# Minibinder substitutions against a Hymenobacter DUF6630 protein

The target was a DUF6630 domain-containing protein from Hymenobacter.

Target sequence: MNSTSLNQFIQLFTLDDAAATQRVSERLALVLRNPEMYAERFAEELEERGIVAPLPPQELRDIALIDALLSEDLAWESDWNDTAPTIAEGLNEILAQQKRAARLKPTTLAGRREPGPEQLDTVHDALEKLGLALVLFTLDSDSYPLGIVAEEQVEQVRALAGELGFEVVVY

Starting minibinder sequence: SEAGLLGLLAPVMIRHVRKLRERGEPLTDEDKATVRSMIETYEQIRARRPLYDSQEFNLQILKDIIAED

Co-folded model of the target and the binder:
């Protein structure tokens, strides 16, 4: 595993925040290098998710990515049936953390729409107009863990995630 | 996990199908095969444990996609 690639991948979410990059990268390096030690150190967070028994290393690293970004307010975990305005409010917290001026306008996304994937499509289409892209992380749950990256970096996100073994989708 | 991966792939496939329909384009045979494979995988998981509500919802959308074509 290439520590330079890990830092580069995390920087797509943390941008210019070197301290956050270091914290997230160190946390993820731990789960990649020593999943048993990760599970012990972060047992309380895993227990809050109902995870009290060992997970396969792949599943643990996917959860670790979500939890690391959540700890820095760089991800937002949507309930599967949240509406686009609610999701947009959560995504705006990520934009603020990323020091971006752009904001989604939740009231422009209001309306009767079916829950689930169509709500994600709606917020991504709005992000795309801001030059941004929605990231969906892997979690076997009733939630959609979400992140935001720059649209021009989408292919880099895919390439680095593949290299590092993180399962993500970039819209 | 297999269920976690489907949680990523089902929304992507559903979005793909929606985009095709907005353009008036049909699903390819490969698209249909992929949707059928996802349905089969969800059914195999369900045989072992209950699906989450989100997974049941997405499974029904995938079934509707195949039934329509």
């Amino acid at each position: 595993m290439n520590s330079t690639s890990l830092n580069q991948f995390i920087q797509l979410f943390t941008l210019d925040d070197a301290a956050a990059t270091q914290r997230v990268s160190e946390r993820l390096a731990l789960v990649l290098r020593n999943p048993e030690m990760y599970a012990e150190r972060f047992a309380e967070e895993l227990e809050e998710r109902g995870i009290v028994a060992p997970l396969p290393p792949q599943e643990l690293r996917d959860i670790a990515l979500i939890d690391a970004l959540l700890s820095e307010d760089l991800a937002w975990e949507s309930d599967w049936n949240d509406t686009a305005p609610t999701i947009a409010e959560g995504l705006n917290e990520i934009l603020a953390q990323q020091k971006r001026a752009a904001r989604l306008k939740p009231t422009t996304l209001a309306g009767r729409r079916e829950p689930g994937p169509e709500q994600l499509d709606t917020v991504h289409d709005a992000l795309e107009k801001l030059g941004l892209a929605l990231v969906l992380f892997t979690l076997d749950s009733d939630s959609y863990p979400l992140g935001i990256v720059a649209e021009e970096q989408v292919e880099q996100v895919r390439a680095l995630a593949g290299e590092l073994g993180f399962e993500v989708v970039v819209y | 996990s297999e269920a976690g991966l489907l949680g990523l792939l089902a929304p992507v496939m559903i979005r793909h199908v929606r985009k095709l329909r907005e353009r008036g384009e049909p699903l390819t045979d490969e698209d249909k095969a992929t949707v059928r494979s996802m349905i089969e995988t969800y059914e195999q998981i369900r045989a072992r444990r209950p699906l989450y509500d989100s997974q049941e919802f997405n499974l029904q959308i995938l079934k509707d996609i195949i039934a329509e074509d």

All structures and binding effects were computed, with a model scoring each interface, and none was measured.

## Design 1: G4→A/P11→L/Y52→H

In the binder's first helix, G4 grazed target T138, L139 and D140, while P11 rested on target P117 and L136. The binder's loop residue Y52 lay against target D140, S141 and D142.

Together, the substitutions were predicted to boost binding, and this became the working design. A4 packed on target L139 and D140, and L11 on target P117, L120 and Y144. H52 kept the tyrosine's neighbors and added hydrogen bonds to the side chain and backbone of target D140. Those bonds may have helped, as may replacing glycine and proline with better helix formers, but the contributions could not be separated.

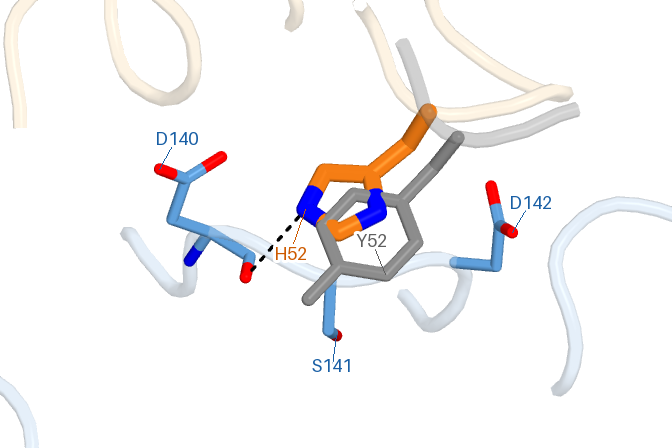
Binder Y52→H beside target D140, S141 and D142, with the old side chain gray, the new one orange and target residues blue. Here and below, any dashes link polar atoms that lie close in one sampled model; the description keeps to bonds found in a majority of the models.

## Design 2: L5→N/L11→I/R15→N

Along the binder's first helix, L5 touched target E167, and L11 touched target P117, L120 and Y144. R15 packed on target D121 and Y171 and formed salt bridges with target D121 and D125.

This design ranked far worse than the working design and was dropped. N5 made only glancing contact, and I11 traded target L120 for L136. N15 hydrogen-bonded to target Y171 but could not replace the salt bridges. Losing positive charge against an acidic helix was a plausible cause, although asparagine and isoleucine also suit helices less well than the residues they replaced.

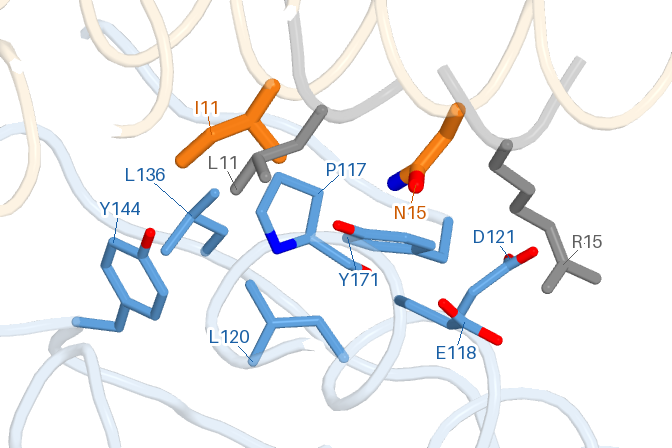
Binder R15→N/L11→I among target P117, L120, D121, L136, Y144 and Y171.

## Design 3: S1→E/L8→Q/H52→K

Binder S1 and H52 both hydrogen-bonded to target D140, while binder L8 lay on target L136, T138, Y144 and V169.

The combination was computed to be unfavorable and was not kept. E1 sat near the like charges of target E59 and D62, and K52 lacked the histidine's hydrogen bonds. Q8 bonded to target T138 and the backbone of L136 and F137, but put a polar group on a largely hydrophobic patch. Any of these could have been costly.

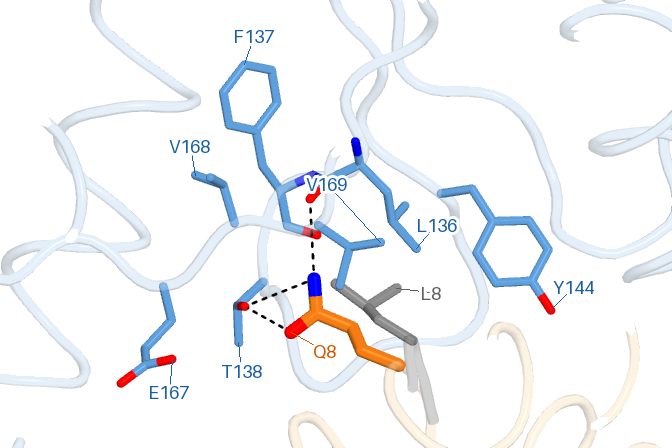
Binder L8→Q with target L136, F137, T138, Y144 and V169.

## Design 4: Y42→F

Y42, in the binder's second helix, had no steady contact with the target.

Removing its hydroxyl gave a design that was superior by the score, and it became the working design. F42 made no steady target contact either. Elsewhere, binder R15 gained packing on target H124, while binder S1 and Q55 lost hydrogen bonds to target D140. These shifts did not explain the gain, which may have come indirectly from the packing of the binder's own helices.

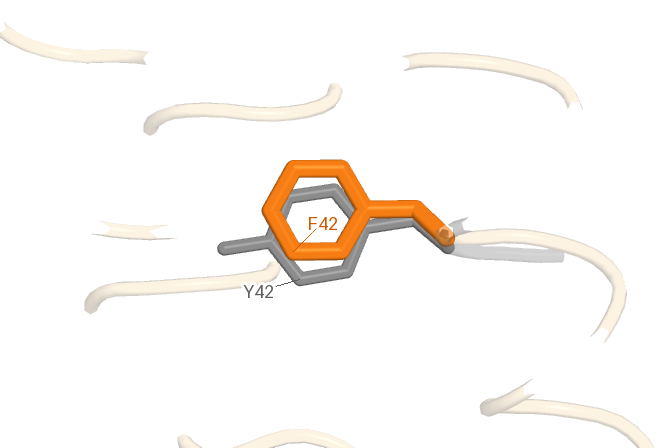
Binder Y42→F, with no target residue close enough to be drawn.

## Design 5: T28→S

Binder T28 occupied a loop and made no lasting target contact.

Predicted binding was essentially unchanged, so threonine stayed. S28 likewise remained clear of the target, as expected for a conservative substitution outside the interface.

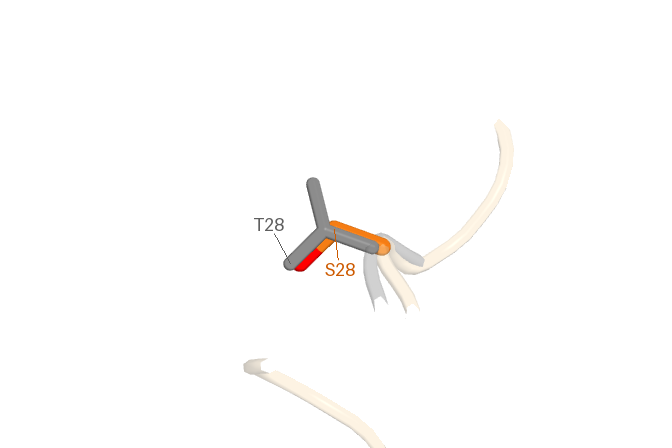
Binder T28→S, with no target residue near enough to show.

## Design 6: E2→P/G7→N/V35→I

E2 and G7 in the binder's first helix, and V35 in its second, all lacked steady target contacts.

The design ranked level with the working design and was set aside. N7 brushed target Y144, while P2 and I35 still did not engage the target. Proline was probably tolerated because the start of a helix has little need for a backbone hydrogen-bond donor.

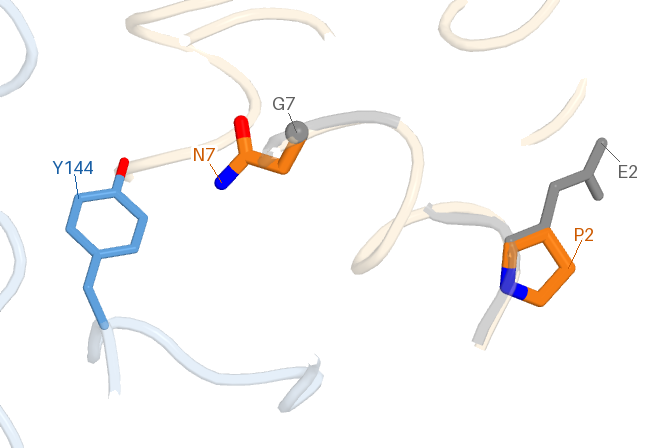
Binder G7→N/E2→P, shown with target Y144.

## Design 7: L11→N

Binder L11 packed against target P117, L120 and Y144.

Asparagine was computed to be neutral, and leucine was retained. N11 gave up that packing but hydrogen-bonded to target Y144, while binder N58 lost its bond to the same tyrosine. Position 11 apparently did not require a hydrophobic side chain.

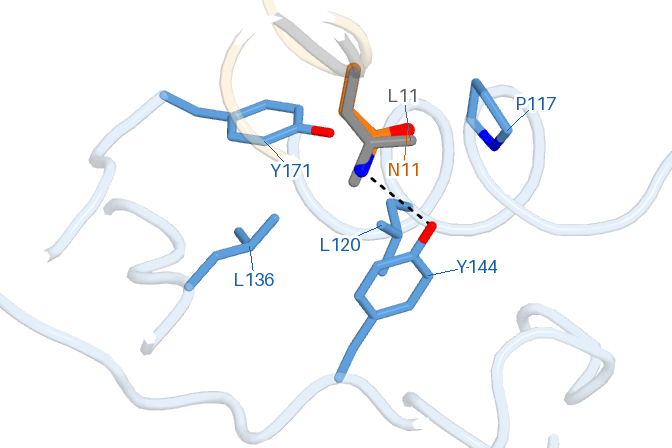
Binder L11→N near target P117, L120 and Y144.

## Design 8: G7→N/L20→K/Q55→E

Binder G7 and L20 had no steady target partners, and Q55, in the binder's third helix, only skimmed target D140.

The score showed no real difference, and the working design stood. N7 again grazed target Y144, and K20 made no steady contact. E55 brought a like charge near target D140, and binder H52 lost its packing and backbone hydrogen bond there. New contacts from the binder's N-terminal end to target T138 and E167 may have compensated.

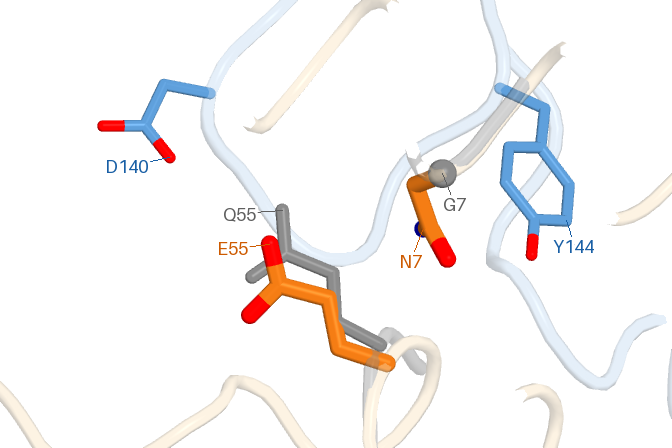
Binder Q55→E/G7→N with target D140 and Y144.

## Design 9: S54→L

S54, in the binder's third helix, packed on target W80 and hydrogen-bonded to target D142 through both backbone and side chain.

Leucine was predicted to diminish binding and was not adopted. L54 kept the backbone bond and packed on target W80, D142 and Y144, but had no hydroxyl to offer the aspartate. Binder L8 and N58 also lost their contacts with target Y144. The site seemed to suit a small polar residue better than added bulk.

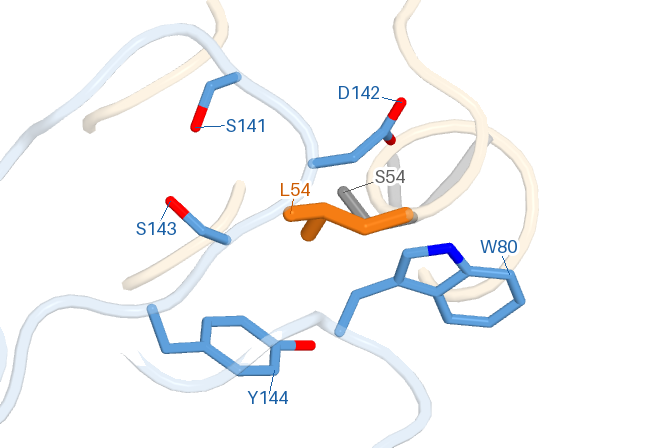
Binder S54→L among target W80, D142 and Y144.

## Design 10: R15→I

Binder R15 packed on target D121, H124 and Y171 and formed salt bridges with target D121 and D125.

The isoleucine design was inferior by the score, so arginine remained. I15 packed on target P117, D121 and Y171 but carried no charge. Binder K19 picked up a salt bridge to target D121 as binder R18 lost one, and binder F57 and I61 lost contact with target P117. Together with design 2, this suggested that the acidic helix favored a long, positive side chain here.

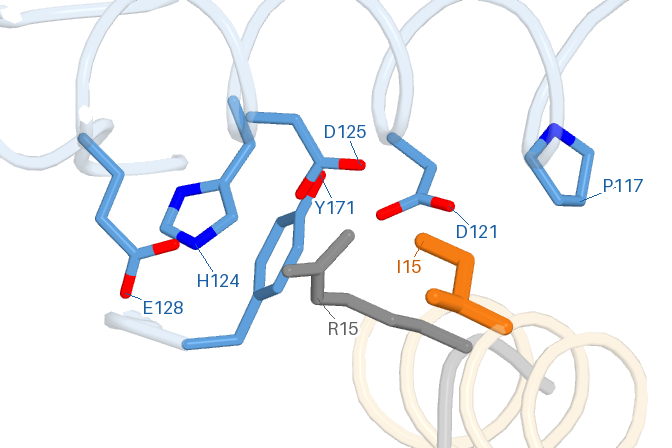
Binder R15→I facing target P117, D121, H124, D125 and Y171.

## Design 11: S1→N

The binder's first residue, S1, rested against target D140.

The substitution left the ranking about the same and was not carried forward. N1 added a hydrogen bond to target D140, but a bond at a probably mobile, exposed chain end may have been worth little.

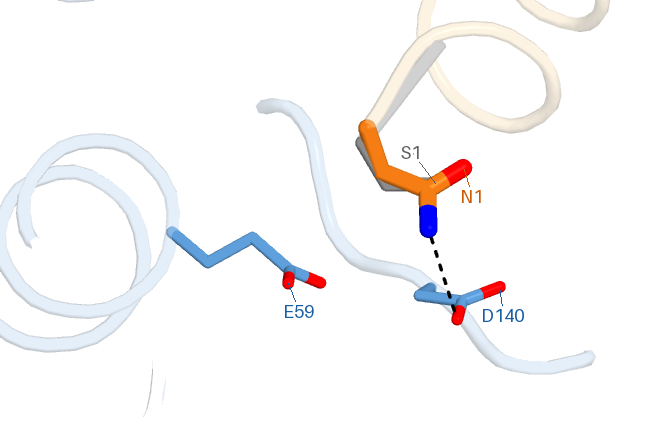
Binder S1→N near target E59 and D140.

## Design 12: A4→F

Binder A4 set its methyl group against target D140.

Phenylalanine was computed to be strongly unfavorable and was discarded. F4 touched target T138, L139 and D140, while binder S1 lost its packing on that aspartate and binder H52 its bond to the aspartate's backbone. Despite its wider contact, the ring probably crowded a spot where the helix ran close to the target loop.

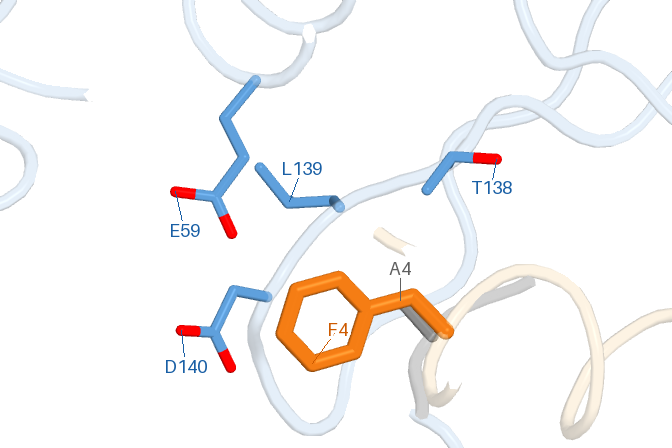
Binder A4→F against target T138, L139 and D140.

## Design 13: I14→E/R49→M/S54→R

Binder I14 packed on target P117, and the binder's loop residue R49 lightly touched target D140. Binder S54 lay on target W80 and hydrogen-bonded to target D142.

A large drop in predicted binding left the working design in place. E14 put negative charge near target D121, and M49 had no steady contact. R54 bonded to the backbone of target L139 and S143 but lost the serine's side-chain bond to D142. Bulk at 54 echoed design 9, although repulsion at 14 and the loss of positive charge at 49 could also have contributed.

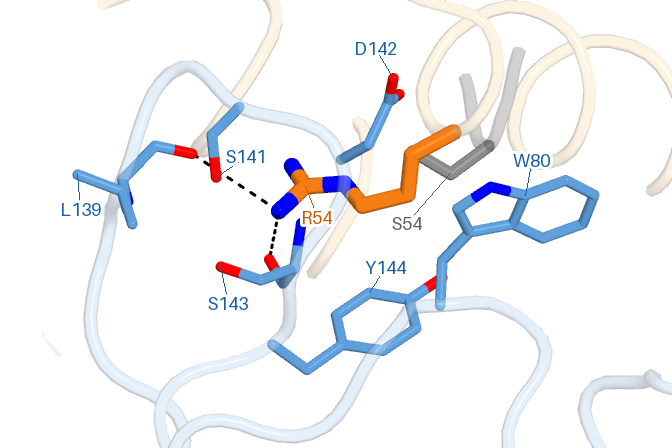
Binder S54→R among target W80, L139, D142, S143 and Y144.

## Design 14: I14→R

I14, in the binder's first helix, contacted only target P117.

Arginine ranked neither better nor worse, and isoleucine was kept. R14 preserved that packing and formed salt bridges with target E118 and D121. Meanwhile, binder K19 lost its bridge to target D125, and binder L11 and F57 each lost some packing, so gains and losses may have cancelled.

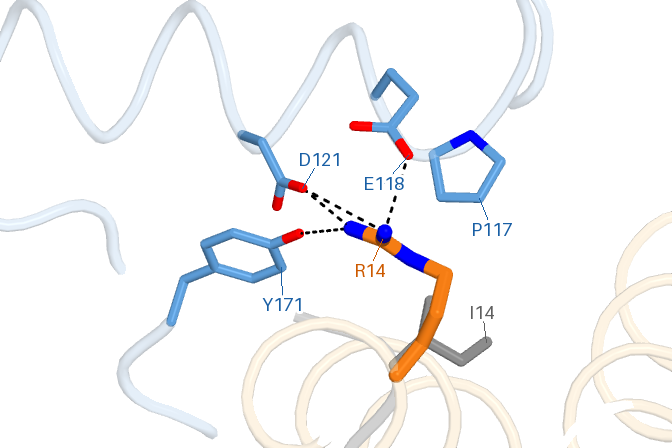
Binder I14→R beside target P117, E118 and D121.

## Design 15: A4→V

Binder A4 packed on D140 in the target's loop.

With valine, the design ranked worse and was passed over. V4 reached target T138, L139 and D140, but binder S1 and H52 lost the same contacts as with phenylalanine, and binder L5 left target E167. The smaller penalty for the smaller side chain fitted the idea of limited room.

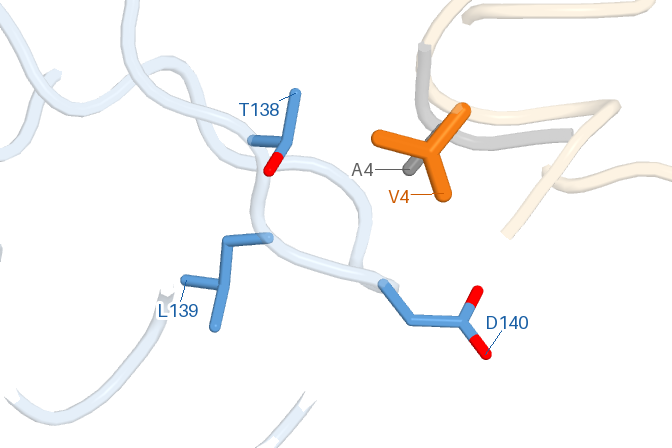
Binder A4→V next to target T138, L139 and D140.

## Design 16: K19→L

K19, farther along the binder's first helix, formed a salt bridge with target D125.

No clear change in binding was predicted, and lysine stayed. L19 had no steady target contact. The bridge seemed dispensable, perhaps because binder R15 already paired with the same aspartate.

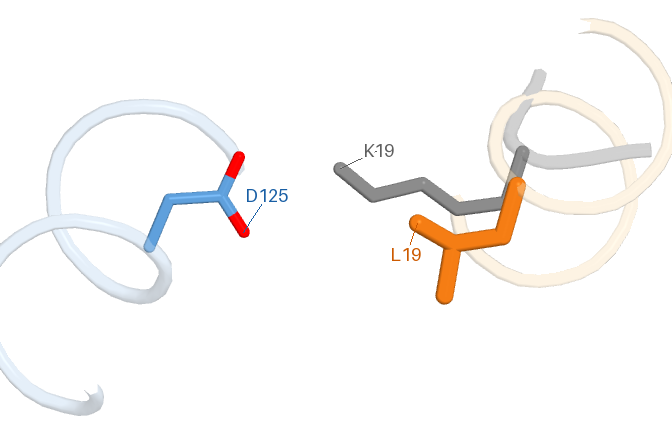
Binder K19→L near target D125.

## Design 17: L11→M/R18→E/H52→S

Binder L11 packed on target P117, L120 and Y144, and binder R18 formed a salt bridge with target D121. Binder H52 lay along target D140, S141 and D142, hydrogen-bonding to D140.

The design was far inferior by the score and was dropped. The model could not place it reliably on the target, so its contacts were unknown. Reversing a charge beside target D121 and removing the histidine ring were plausible liabilities, but neither was tested alone.

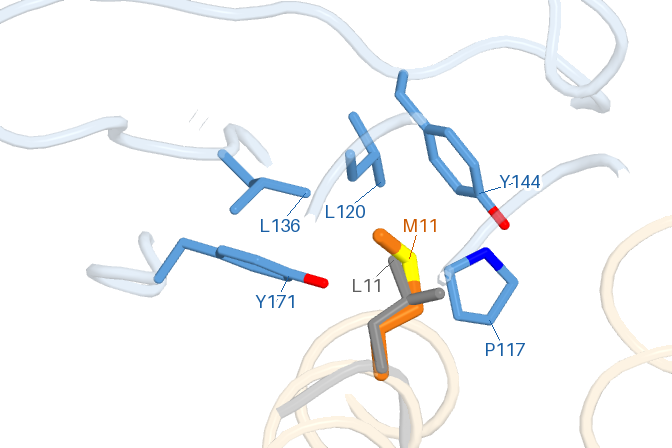
Binder L11→M, overlaid on the working design's pose, with target P117, L120, L136 and Y144.

## Design 18: L8→Y

Binder L8 sat on target L136, T138, Y144 and V169.

Tyrosine was computed to be unfavorable, so leucine was retained. Y8 kept those neighbors, added target F137, and hydrogen-bonded to the backbone of target F137 and S143. However, binder V12 lost target Y171 and binder N58 its bond to target Y144, as in design 3. Both results suggested that this patch preferred leucine's shape and nonpolar surface to extra hydrogen bonds.

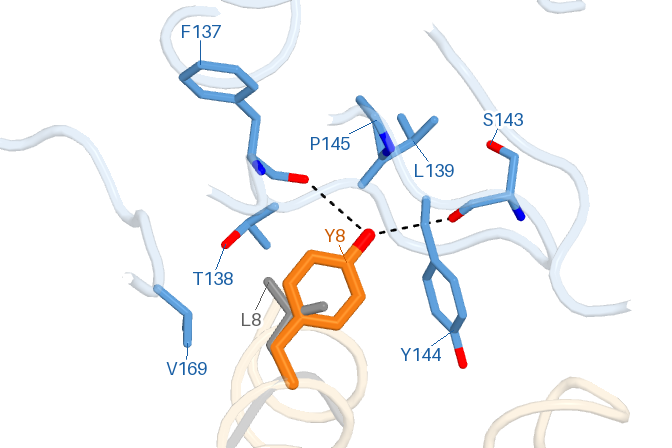
Binder L8→Y among target F137, T138, S143, Y144 and V169.

## Design 19: S1→N/L5→H/R18→A

Binder S1 touched target D140, binder L5 touched target E167, and binder R18 formed a salt bridge with target D121.

The combination was computed to be about neutral and was not adopted. N1 hydrogen-bonded to target D140, and H5 bonded to target T138 while still packing on E167. A18 had no steady target contact. The lost salt bridge was apparently either minor or offset by the new bonds.

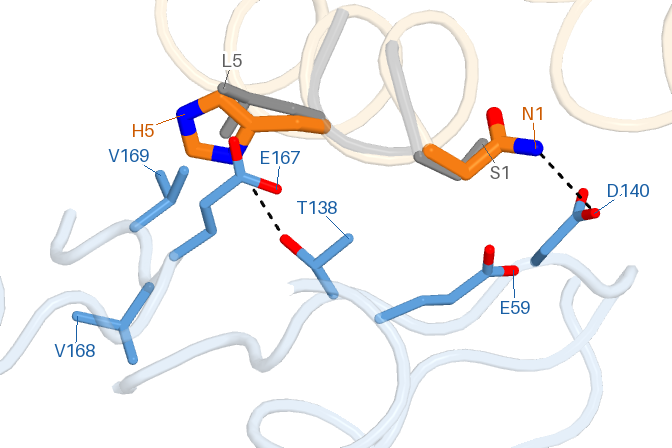
Binder S1→N/L5→H with target T138, D140 and E167.

## The final design

The best design overall was design 4, carrying G4→A/P11→L/Y42→F/Y52→H. It ranked better than the starting binder, and its interface was modelled with confidence.

Final sequence: SEAALLGLLALVMIRHVRKLRERGEPLTDEDKATVRSMIETFEQIRARRPLHDSQEFNLQILKDIIAED

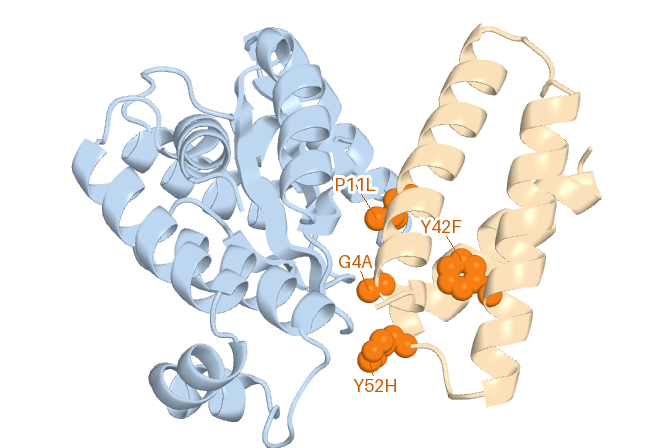
The final complex, with the target pale blue, the binder pale orange and side chains that differ from the start as orange spheres.

## What this target wants from a binder

The binder's first and third helices, with the loop residue H52, carried the modelled interface. Single substitutions gave the clearest guidance at four binder positions. The predictions favored a small alanine at 4 against the target's D140 loop, and leucine at 8 on target L136, T138, Y144 and V169. They also favored arginine at 15 to pair with target D121 and D125, and a small hydrogen-bonding serine at 54 beside target D142.

Binder H52, bonded to target D140, was worth keeping, though it was only ever changed alongside other residues. Binder F42 was favored over tyrosine despite lying outside the interface. Binder D53, F57, N58 and I61 formed contacts around target W80, P117, D142 and Y144, but were never varied.

Binder positions 1, 11, 14 and 19 each tolerated a substitution without a predicted gain. The predictions argued against bulk at 4 and 54, polar or aromatic replacements at 8, and loss of charge at 15. Less certainly, they disfavored acidic residues at 14 and 18, facing target D121. Extra hydrogen bonds or salt bridges did not by themselves signal a higher-ranking design.